The target is an NTP transferase domain-containing protein from the Bacteroidota/Chlorobiota group.

Target sequence: MKAQTGVVILAGGRSERMKYPKCYLQIRGQTFAEAIATAYADAGFPAVGLVIRREYTSGEWEQHFQTVMTRLAFAHILDTDAGRFYSVRSGLTTFADADFCFIHNVDNPVISTTTIQTLWQNRAMNGYTECRHKGRGGHPILLSRPVIHRIIEMKQTECNLRDVLRGFAKNTVNVDSADVLRNINTADDYRHLVDSYNP

Starting nanobody, numbered sequentially along the chain: EVQLQASGGGLVQAGGSLRLSCAASRSISRILAMGWYRQAPGKQRELVASIFNNGVTIYPDSVKGRFAISRDNAENTVYLQMNSLKPEDTAVYYCNTRTLWGTEFWGQGTQVTVSS

Folding the sequences together gives this model.
């Protein structure tokens, strides 16, 4: 039973290169946010939250947001142009009493249940676990309770998450799937992703 | 076991209104979302409305603009105001809560019948 482990999907970035909110881009009939949430739920982690900018929850984006929310436990809506650390802290506040929490960037929309379970099986009790393929990557990550607490208690918003994590033990898990390296940042990235799933 | 009790159903003419309420038999800690689903005979259960602890509400197109979900924060009670009812809204309406860790609690339902 994995009832005390959360998942935070980070979609708080501005998507400047894409000109479109990445969380709403689609792959095989699901938005990126839905696809990630489904993979975690299928791996036994249904407590999935989304950190998203307010501008992507209304107006022309309202219907997309409504659809995504049918798959999620909650959303943290950001009102400011905050950095990655602030987004992580915001998402973690709901999981303050969790044993562990996954952090997953929305720009990495494909992950297998095998990869998720491998991270879980190699979880650090007083640190964090990162995922790599052939030495590259470093995400998604799985945080332990001490790390979650450290992040939530910090008052600074301009921190670098990597610097905070440096104070904790790190487990590194190498996985066979190259999907952990597939980050969607440009229209060309997205086109290549869609073409790879065109049977 | 926590039980959710839905009430307020009944028979109503098309164009009419009903207000459903749902209360828990005891406190449920860490509720993140409360909602209403419906199931007509021979059909799959479908979402009607959902409200999250941050105030976000979700409605499918079939009821948007006609139904309104609300909650009483102090008593963990959820309400569904149903206006401009149509015969197609005839169903058993179930309330639901979802907790932080994905646990769901379901009510036994209340019948809504809309005559033409």
């Amino acid at each position: 039973m994995k009832a005390q482990t959360g998942v935070v999907i980070l979609a708080g970035g501005r998507s400047e290169r894409m000109k479109y909110p990445k969380c709403y881009l689609q792959i095989r009939g699901q938005t990126f946010a839905e696809a990630i949430a489904t993979a975690y739920a299928d791996a036994g982690f249904p407590a999935v939250g989304l950190v998203i900018r307010r501008e992507y929850t209304s107006g022309e984006w309202e219907q997309h947001f409504q659809t995504v929310m049918t798959r999620l436990a909650f959303a943290h809506i950001l009102d400011t142009d905050a950095g990655r650390f602030y987004s992580v802290r915001s998402g973690l506040t709901t999981f303050a009493d969790a044993d562990f929490c996954f952090i997953h960037n929305v720009d990495n929309p494909v992950i297998s249940t095998t990869t998720i379970q491998t991270l879980w099986q190699n979880r650090a009790m007083n640190g964090y676990t990162e995922c790599r393929h052939k030495g590259r990557g470093g995400h998604p990550i799985l945080l332990s309770r001490p790390v979650i607490h450290r992040i939530i208690e910090m008052k600074q918003t301009e921190c670098n998450l990597r610097d905070v994590l440096r104070g904790f033990a790190k487990n590194t898990v190498n996985v066979d799937s190259a999907d952990v390296l597939r980050n969607i940042n440009t229209a060309d990235d997205y086109r290549h992703l869609v073409d790879s799933y065109n049977p | 076991e926590v039980q959710l009790q839905a009430s307020g159903g009944g028979l109503v003419q098309a164009g009419g209104s009903l207000r459903l309420s749902c209360a828990a038999s005891r406190s449920i800690s860490r509720i993140l979302a409360m909602g209403w689903y419906r199931q007509a005979p021979g059909k799959q259960r479908e979402l009607v409305a959902s409200i999250f602890n941050n105030g976000v509400t979700i409605y499918p197109d079939s009821v948007k603009g006609r139904f309104a979900i609300s909650r009483d924060n102090a008593e963990n009670t959820v309400y569904l105001q149903m206006n401009s009812l149509k015969p197609e809204d005839t169903a058993v309406y179930y309330c639901n809560t979802r907790t932080l860790w994905g646990t769901e609690f379901w009510g036994q339902g209340t019948q809504v019948t809309v005559s033409s």

All structures and binding changes here come from a computational model that predicts interfaces and rates them, and none has been measured.

What happens when the starting design, which serves as the first template, takes N54D and W101Y?

The modelled interface deteriorates sharply. In the template, the binder's N54 in CDR2 hydrogen-bonds to the backbone of target A75, while W101 in CDR3 lies against target Q4, T5, A47, F95 and A98. The mutant cannot be placed reliably, so its contacts are unknown. Aspartate lacks the amide's hydrogen-bond donor and tyrosine covers less surface than tryptophan, so either could be responsible.

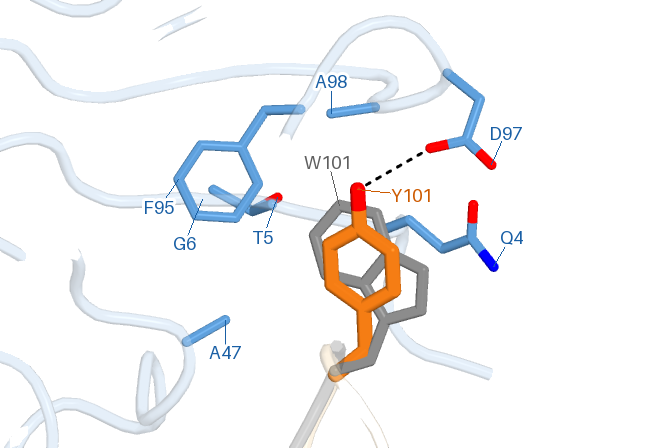
W101Y is shown by target Q4, T5, A47, F95 and A98, with the old side chain gray, the new one orange and target residues blue. These views use one predicted model apiece and draw its polar contacts as dashes; a bond that most other predictions lack is treated as absent in the text.

How does L100Y fare?

It comes out behind in the prediction. The binder's L100, in CDR3, rests against target F95, and with tyrosine there the model finds no dependable binding position. A longer, stiffer side chain with a polar tip may fit this greasy spot less well than leucine.

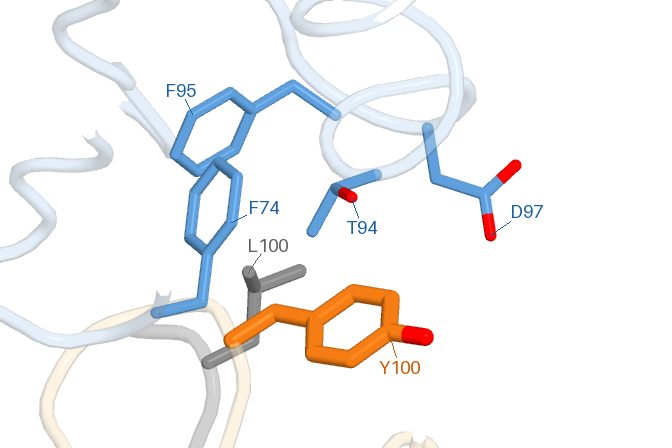
L100Y is shown with target F74, T94, F95 and D97.

What does R98Y do?

This substitution is expected to hurt. The binder's R98, also in CDR3, donates a hydrogen bond to the backbone of target L72, and the mutant's placement is uncertain. Arginine is flexible and carries several donors, so a rigid tyrosine may be unable to reach the same backbone oxygen.

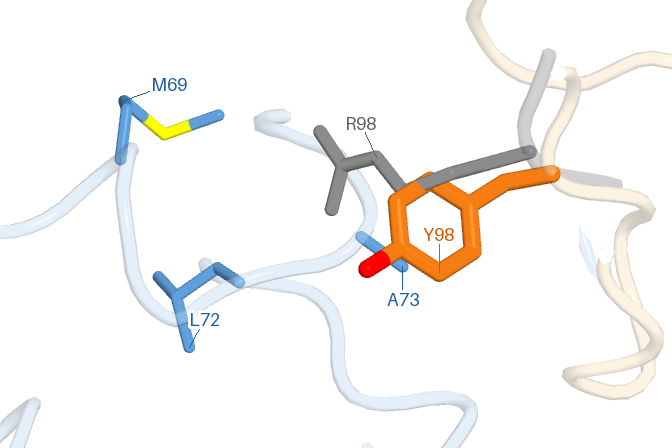
R98Y is shown with target M69, L72 and A73.

What about F52W, N54I and I58Q together in CDR2?

The mutant falls far behind in the prediction. In the template, F52 touches target M69, A73 and F74, N54 bonds to the A75 backbone, and I58 leans on target Q66 and M69. The substitutions enlarge a ring, remove a hydrogen-bonding group and make a nonpolar contact polar. With no trustworthy model of the complex, their effects cannot be separated.

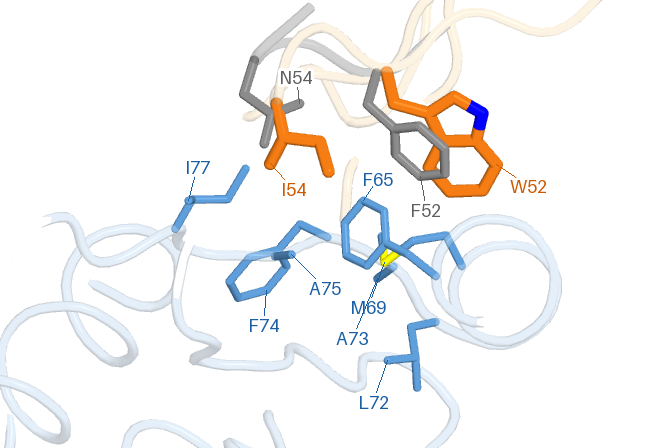
F52W and N54I are shown with target F65, M69, A73, F74 and A75.

How does the template respond to R30I, R98L and L100F?

Its modelled interface deteriorates badly. The binder's R30, in CDR1, forms a salt bridge with target D97, and R98 bonds to the target's L72 backbone. Nonpolar side chains can make neither interaction, and phenylalanine adds bulk where L100 meets target F95. These are plausible costs, though the mutant has no settled position in which to check them.

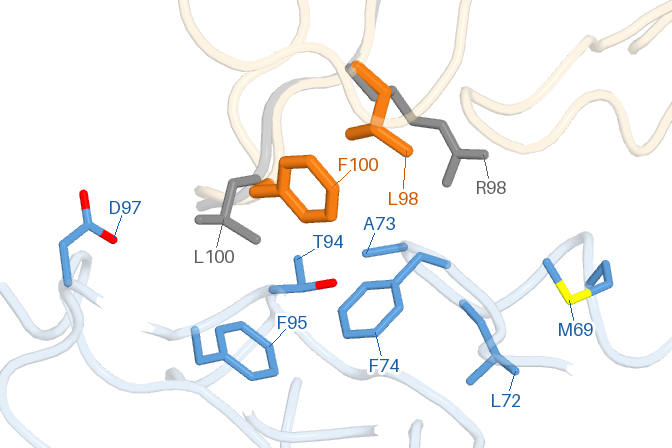
L100F and R98L are shown near target L72, F74 and F95, with the mutant laid onto the template's pose.

What follows from R30G, N54D and R98D?

The combination is expected to hurt a great deal. It replaces the binder side chains that bond to target D97, A75 and L72, and the model cannot dock the result with confidence. Glycine has no side chain for a salt bridge, and a charged aspartate cannot donate a hydrogen bond to a backbone oxygen. Any of the three could contribute.

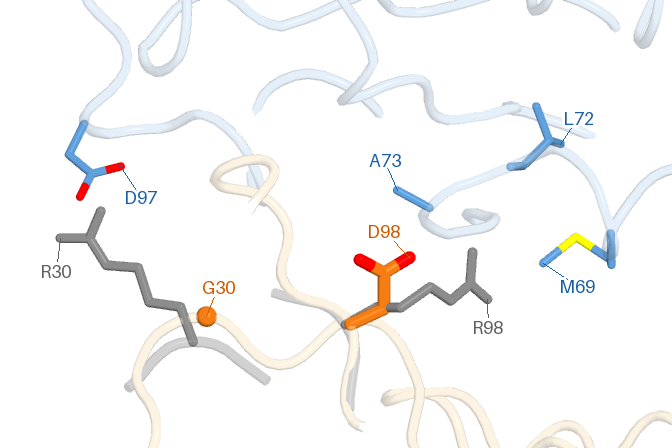
R98D and R30G are shown near target L72 and D97, with the mutant laid onto the template's pose.

Where do V56A, I58L and L100Y leave the design?

It ends up far behind in the prediction, without a reliable binding position. In the template, V56 in CDR2 touches target F65, I58 touches Q66 and M69, and L100 touches F95. L100Y alone already carries a predicted cost. The larger drop here suggests that shortening residue 56, reshaping residue 58, or both, adds to it.

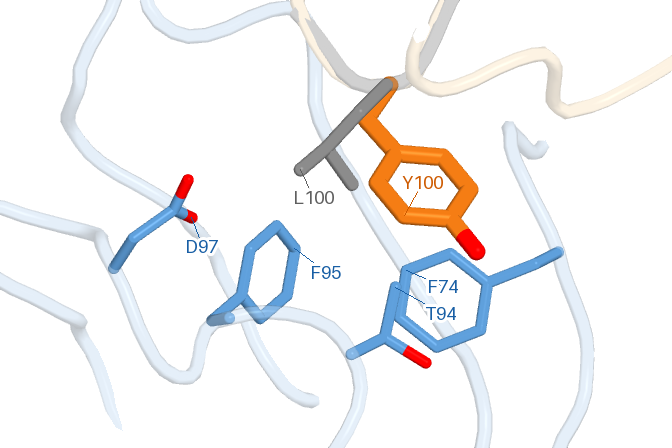
L100Y is shown near target F74, T94 and F95, with the mutant laid onto the template's pose.

What is the effect of S29P with V56I?

The modelled interface improves, and this mutant becomes the template. The binder's V56 reaches only target F65, whereas I56, one carbon larger, reaches both F65 and I77. Fuller coverage of this hydrophobic patch is a likely reason. Binder residue 29, in CDR1, has no lasting target contact as serine or proline, but proline might stiffen the loop, so the gain belongs to the pair.

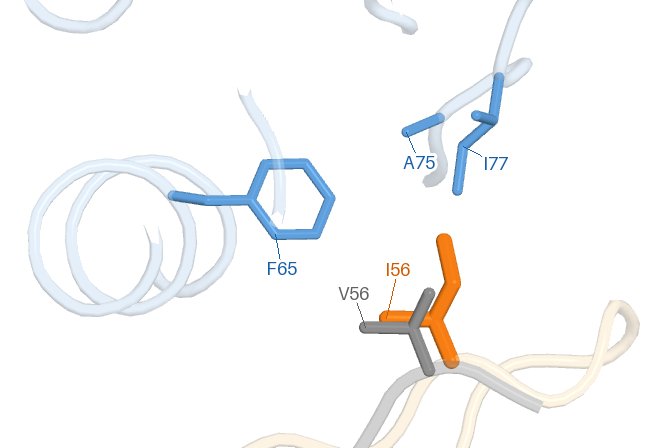
V56I is shown with target F65, A75 and I77.

What happens with R30F?

The new mutant comes out behind in the prediction. The salt bridge from binder R30 to target D97 gives way to a glancing contact from phenylalanine. Since this is the only substitution, it suggests that an uncharged ring is a poor replacement for arginine opposite the carboxylate.

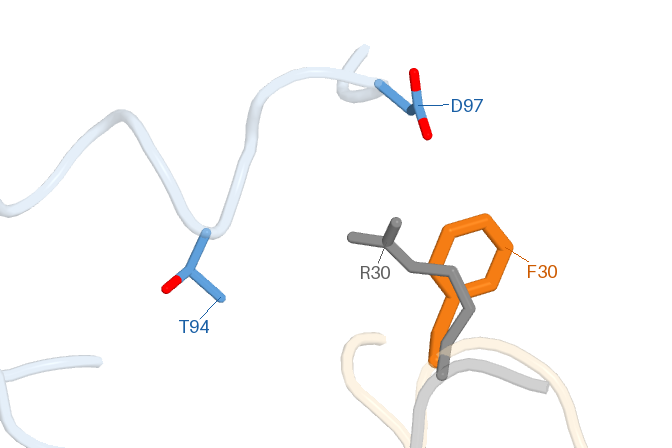
R30F is shown with target T94 and D97.

How do L32F, F52R and I56T work together?

The modelled interface deteriorates severely. In CDR1, the binder's L32 touches target A73 and F74, but F32 keeps only A73. R52 trades the ring's contacts with target M69, A73 and F74 for a hydrogen bond to the T70 backbone, and T56 loses hold of F65 and I77. Binder L100 gains contact with target F74, but the bond from N54 to target A75 disappears, as do the backbone bonds from binder T57 and Y59 to target Q66. CDR2 appears to loosen when its nonpolar contacts go, though no single substitution can be blamed.

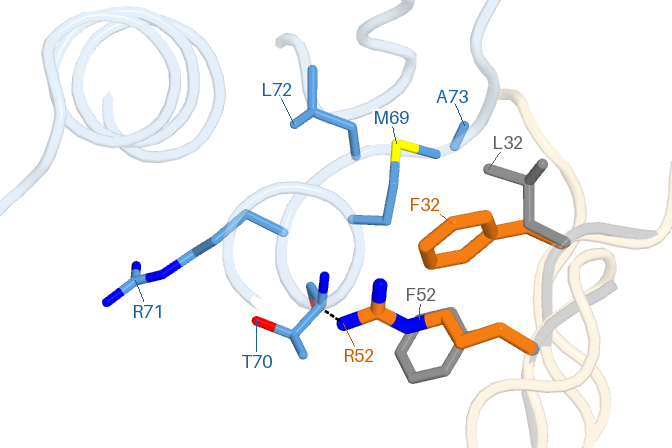
F52R and L32F are shown near target M69, T70 and A73, with the old binder laid onto the new pose.

What does L32T do on its own?

It is expected to help, and it joins the template. Leucine lies against target A73 and F74, whereas the smaller threonine hydrogen-bonds to the A73 backbone. Meanwhile, binder L100 gains contact with target F74 and binder F52 loses it. Threonine may suit this spot by offering the backbone a polar partner while leaving room for CDR3.

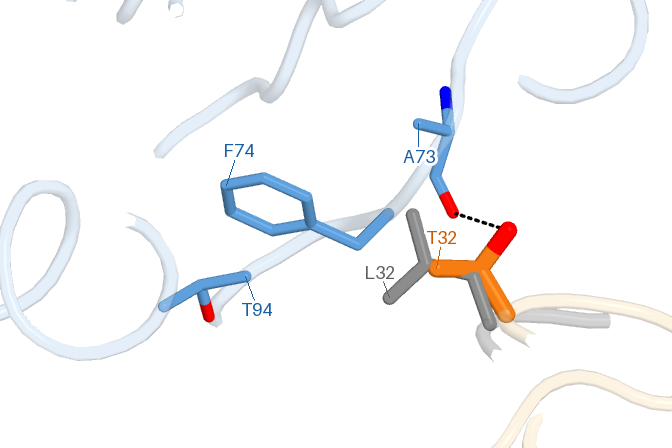
L32T is shown with target A73, F74 and T94.

What comes of A33V, F52Y and N54S?

This mutant comes out ahead in the prediction, and all three substitutions are carried forward. Binder Y52 keeps the ring's contacts with target M69 and A73, and its hydroxyl adds hydrogen bonds to the backbone of M69 and L72. S54 gives up the bond to target A75, so that bond is dispensable in this setting. Binder residue 33, in CDR1, makes no consistent target contact before or after. The tyrosine is the most visible explanation, but it is not tested alone.

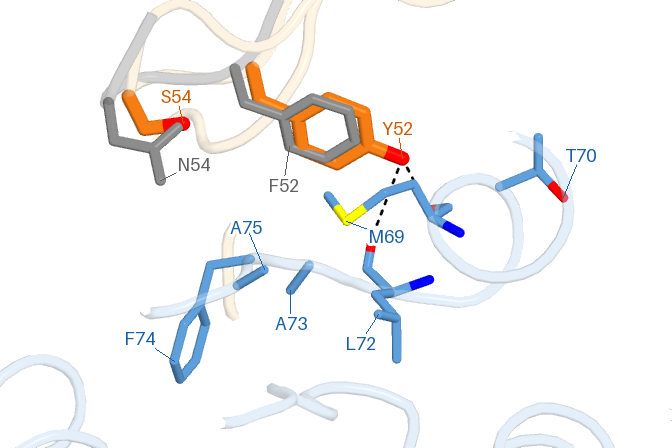
F52Y and N54S are shown with target M69, L72, A73 and A75.

How does this template take R30K, Y59H and L100A?

The set is expected to hurt considerably, and the binder shifts on the target. In the current template, R30 bonds to the target's T94 backbone as well as D97, and L100 nestles among target A47, F74, T94 and F95. K30 keeps the T94 bond but loses the salt bridge despite its positive charge, and A100 only grazes leucine's partners. In CDR2, residue 59 swaps a faint contact with target Q66 for one with E62.

Binder Y52 also loses both backbone bonds and its contact with target A73. Binder T32 regains its A73 bond, absent from this template's model, and touches target F74, while binder I58 reaches target F65. These gains apparently cannot make up for the losses.

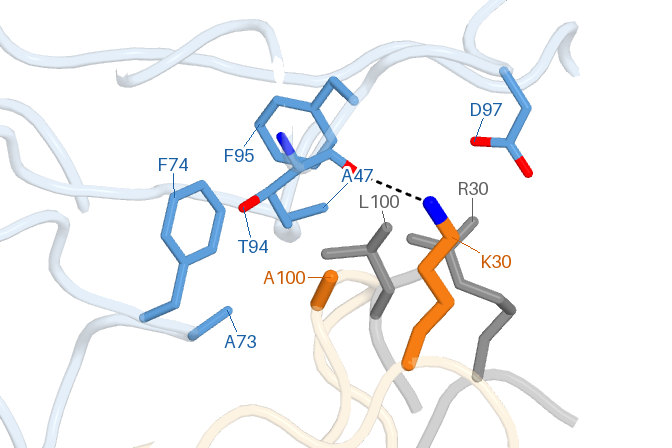
L100A and R30K are shown with target A47, F74, T94, F95 and D97.

What about R30N, N53D and T57I?

The prediction is essentially unchanged, and the template stays as it is. Binder N30 loses arginine's bonds to target T94 and D97. In CDR2, residue 53 has no persistent target contact in either form, and I57 drops threonine's light touch on target Q66. Binder T32 bonds to the target's A73 backbone, while binder L100 loses target A47. The contacts do not clearly explain why losing the salt bridge costs so little here.

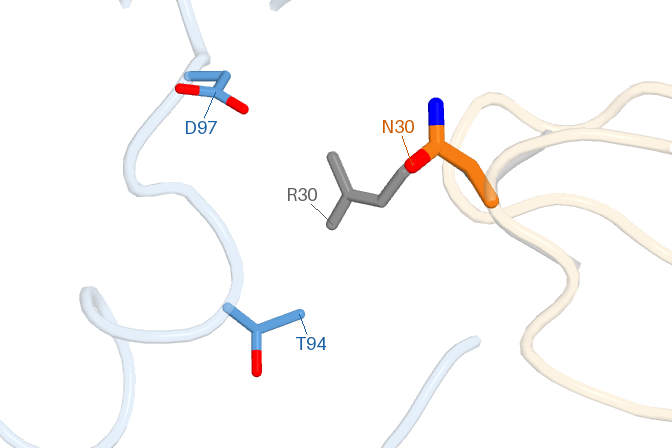
R30N is shown with target T94 and D97.

What happens when CDR3 takes L100I and W101V?

The modelled interface deteriorates greatly, and the binder moves. I100 leaves leucine's site for target H76, making backbone hydrogen bonds with H76 and T93. V101 merely brushes target T93, in place of tryptophan's broad contact with Q4, T5, A47, F95 and A98. Binder Y52 picks up target F74 but loses its M69 bond, and binder R30 loses both T94 and D97. Valine is probably too small to hold the loop in place, although isoleucine's different branching may also matter.

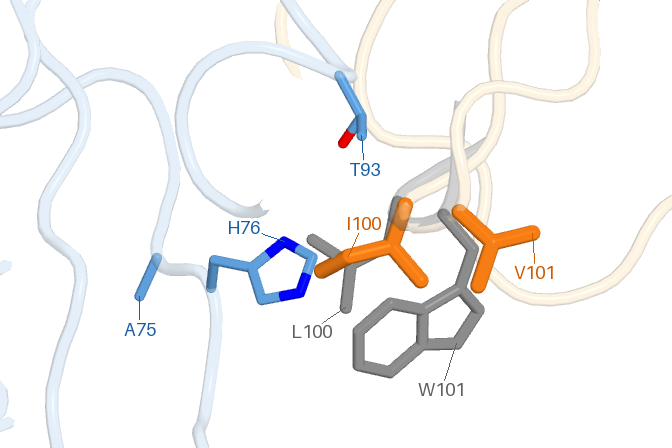
L100I and W101V are shown near target A75, H76 and T93, with the old binder laid onto the new pose.

The best design overall carries S29P, L32T, A33V, F52Y, N54S and V56I. It comes out far ahead of the start in the prediction, with a confidently modelled interface.

Final sequence: EVQLQASGGGLVQAGGSLRLSCAASRSIPRITVMGWYRQAPGKQRELVASIYNSGITIYPDSVKGRFAISRDNAENTVYLQMNSLKPEDTAVYYCNTRTLWGTEFWGQGTQVTVSS

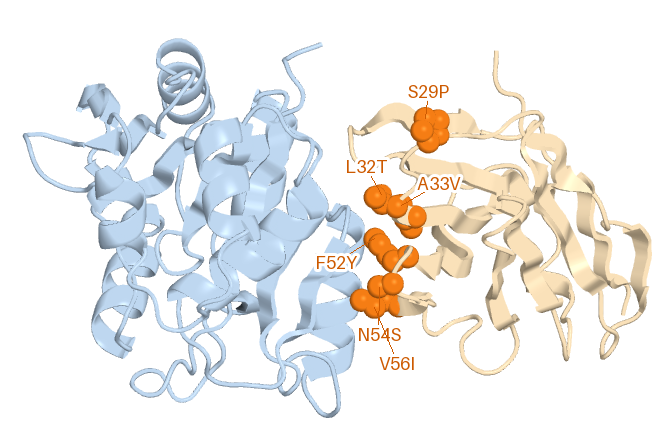
The final complex is shown with the target pale blue, the binder pale orange and the side chains that differ from the start as orange spheres.

What does this target want from a binder?

The predictions favor hydrophobic coverage of two patches, with hydrogen bonds to the target backbone between them. In CDR3, L100 and W101 cover the patch around target A47 and F95. Every mutant altering either falls behind, though only L100Y is tested alone. In CDR2, the branched nonpolar I56 and I58 cover target F65, Q66, M69 and I77.

Between the patches, the predictions favor tyrosine at binder position 52, pairing ring contact with bonds to the target's M69 and L72 backbone. They also prefer the small, polar threonine to leucine at position 32, although its bond to target A73 comes and goes. Arginine at position 30 suits target T94 and D97, but one mutant does about as well without it. Binder R98 is worth keeping on the evidence of the early mutants, even though it is not among the final design's main contacts.

The predictions argue against aromatic rings at binder positions 30, 98 and 100. With less certainty, since these changes come in groups, they also argue against shrinking the side chains at 56, 100 and 101 or making those at 56 and 58 polar.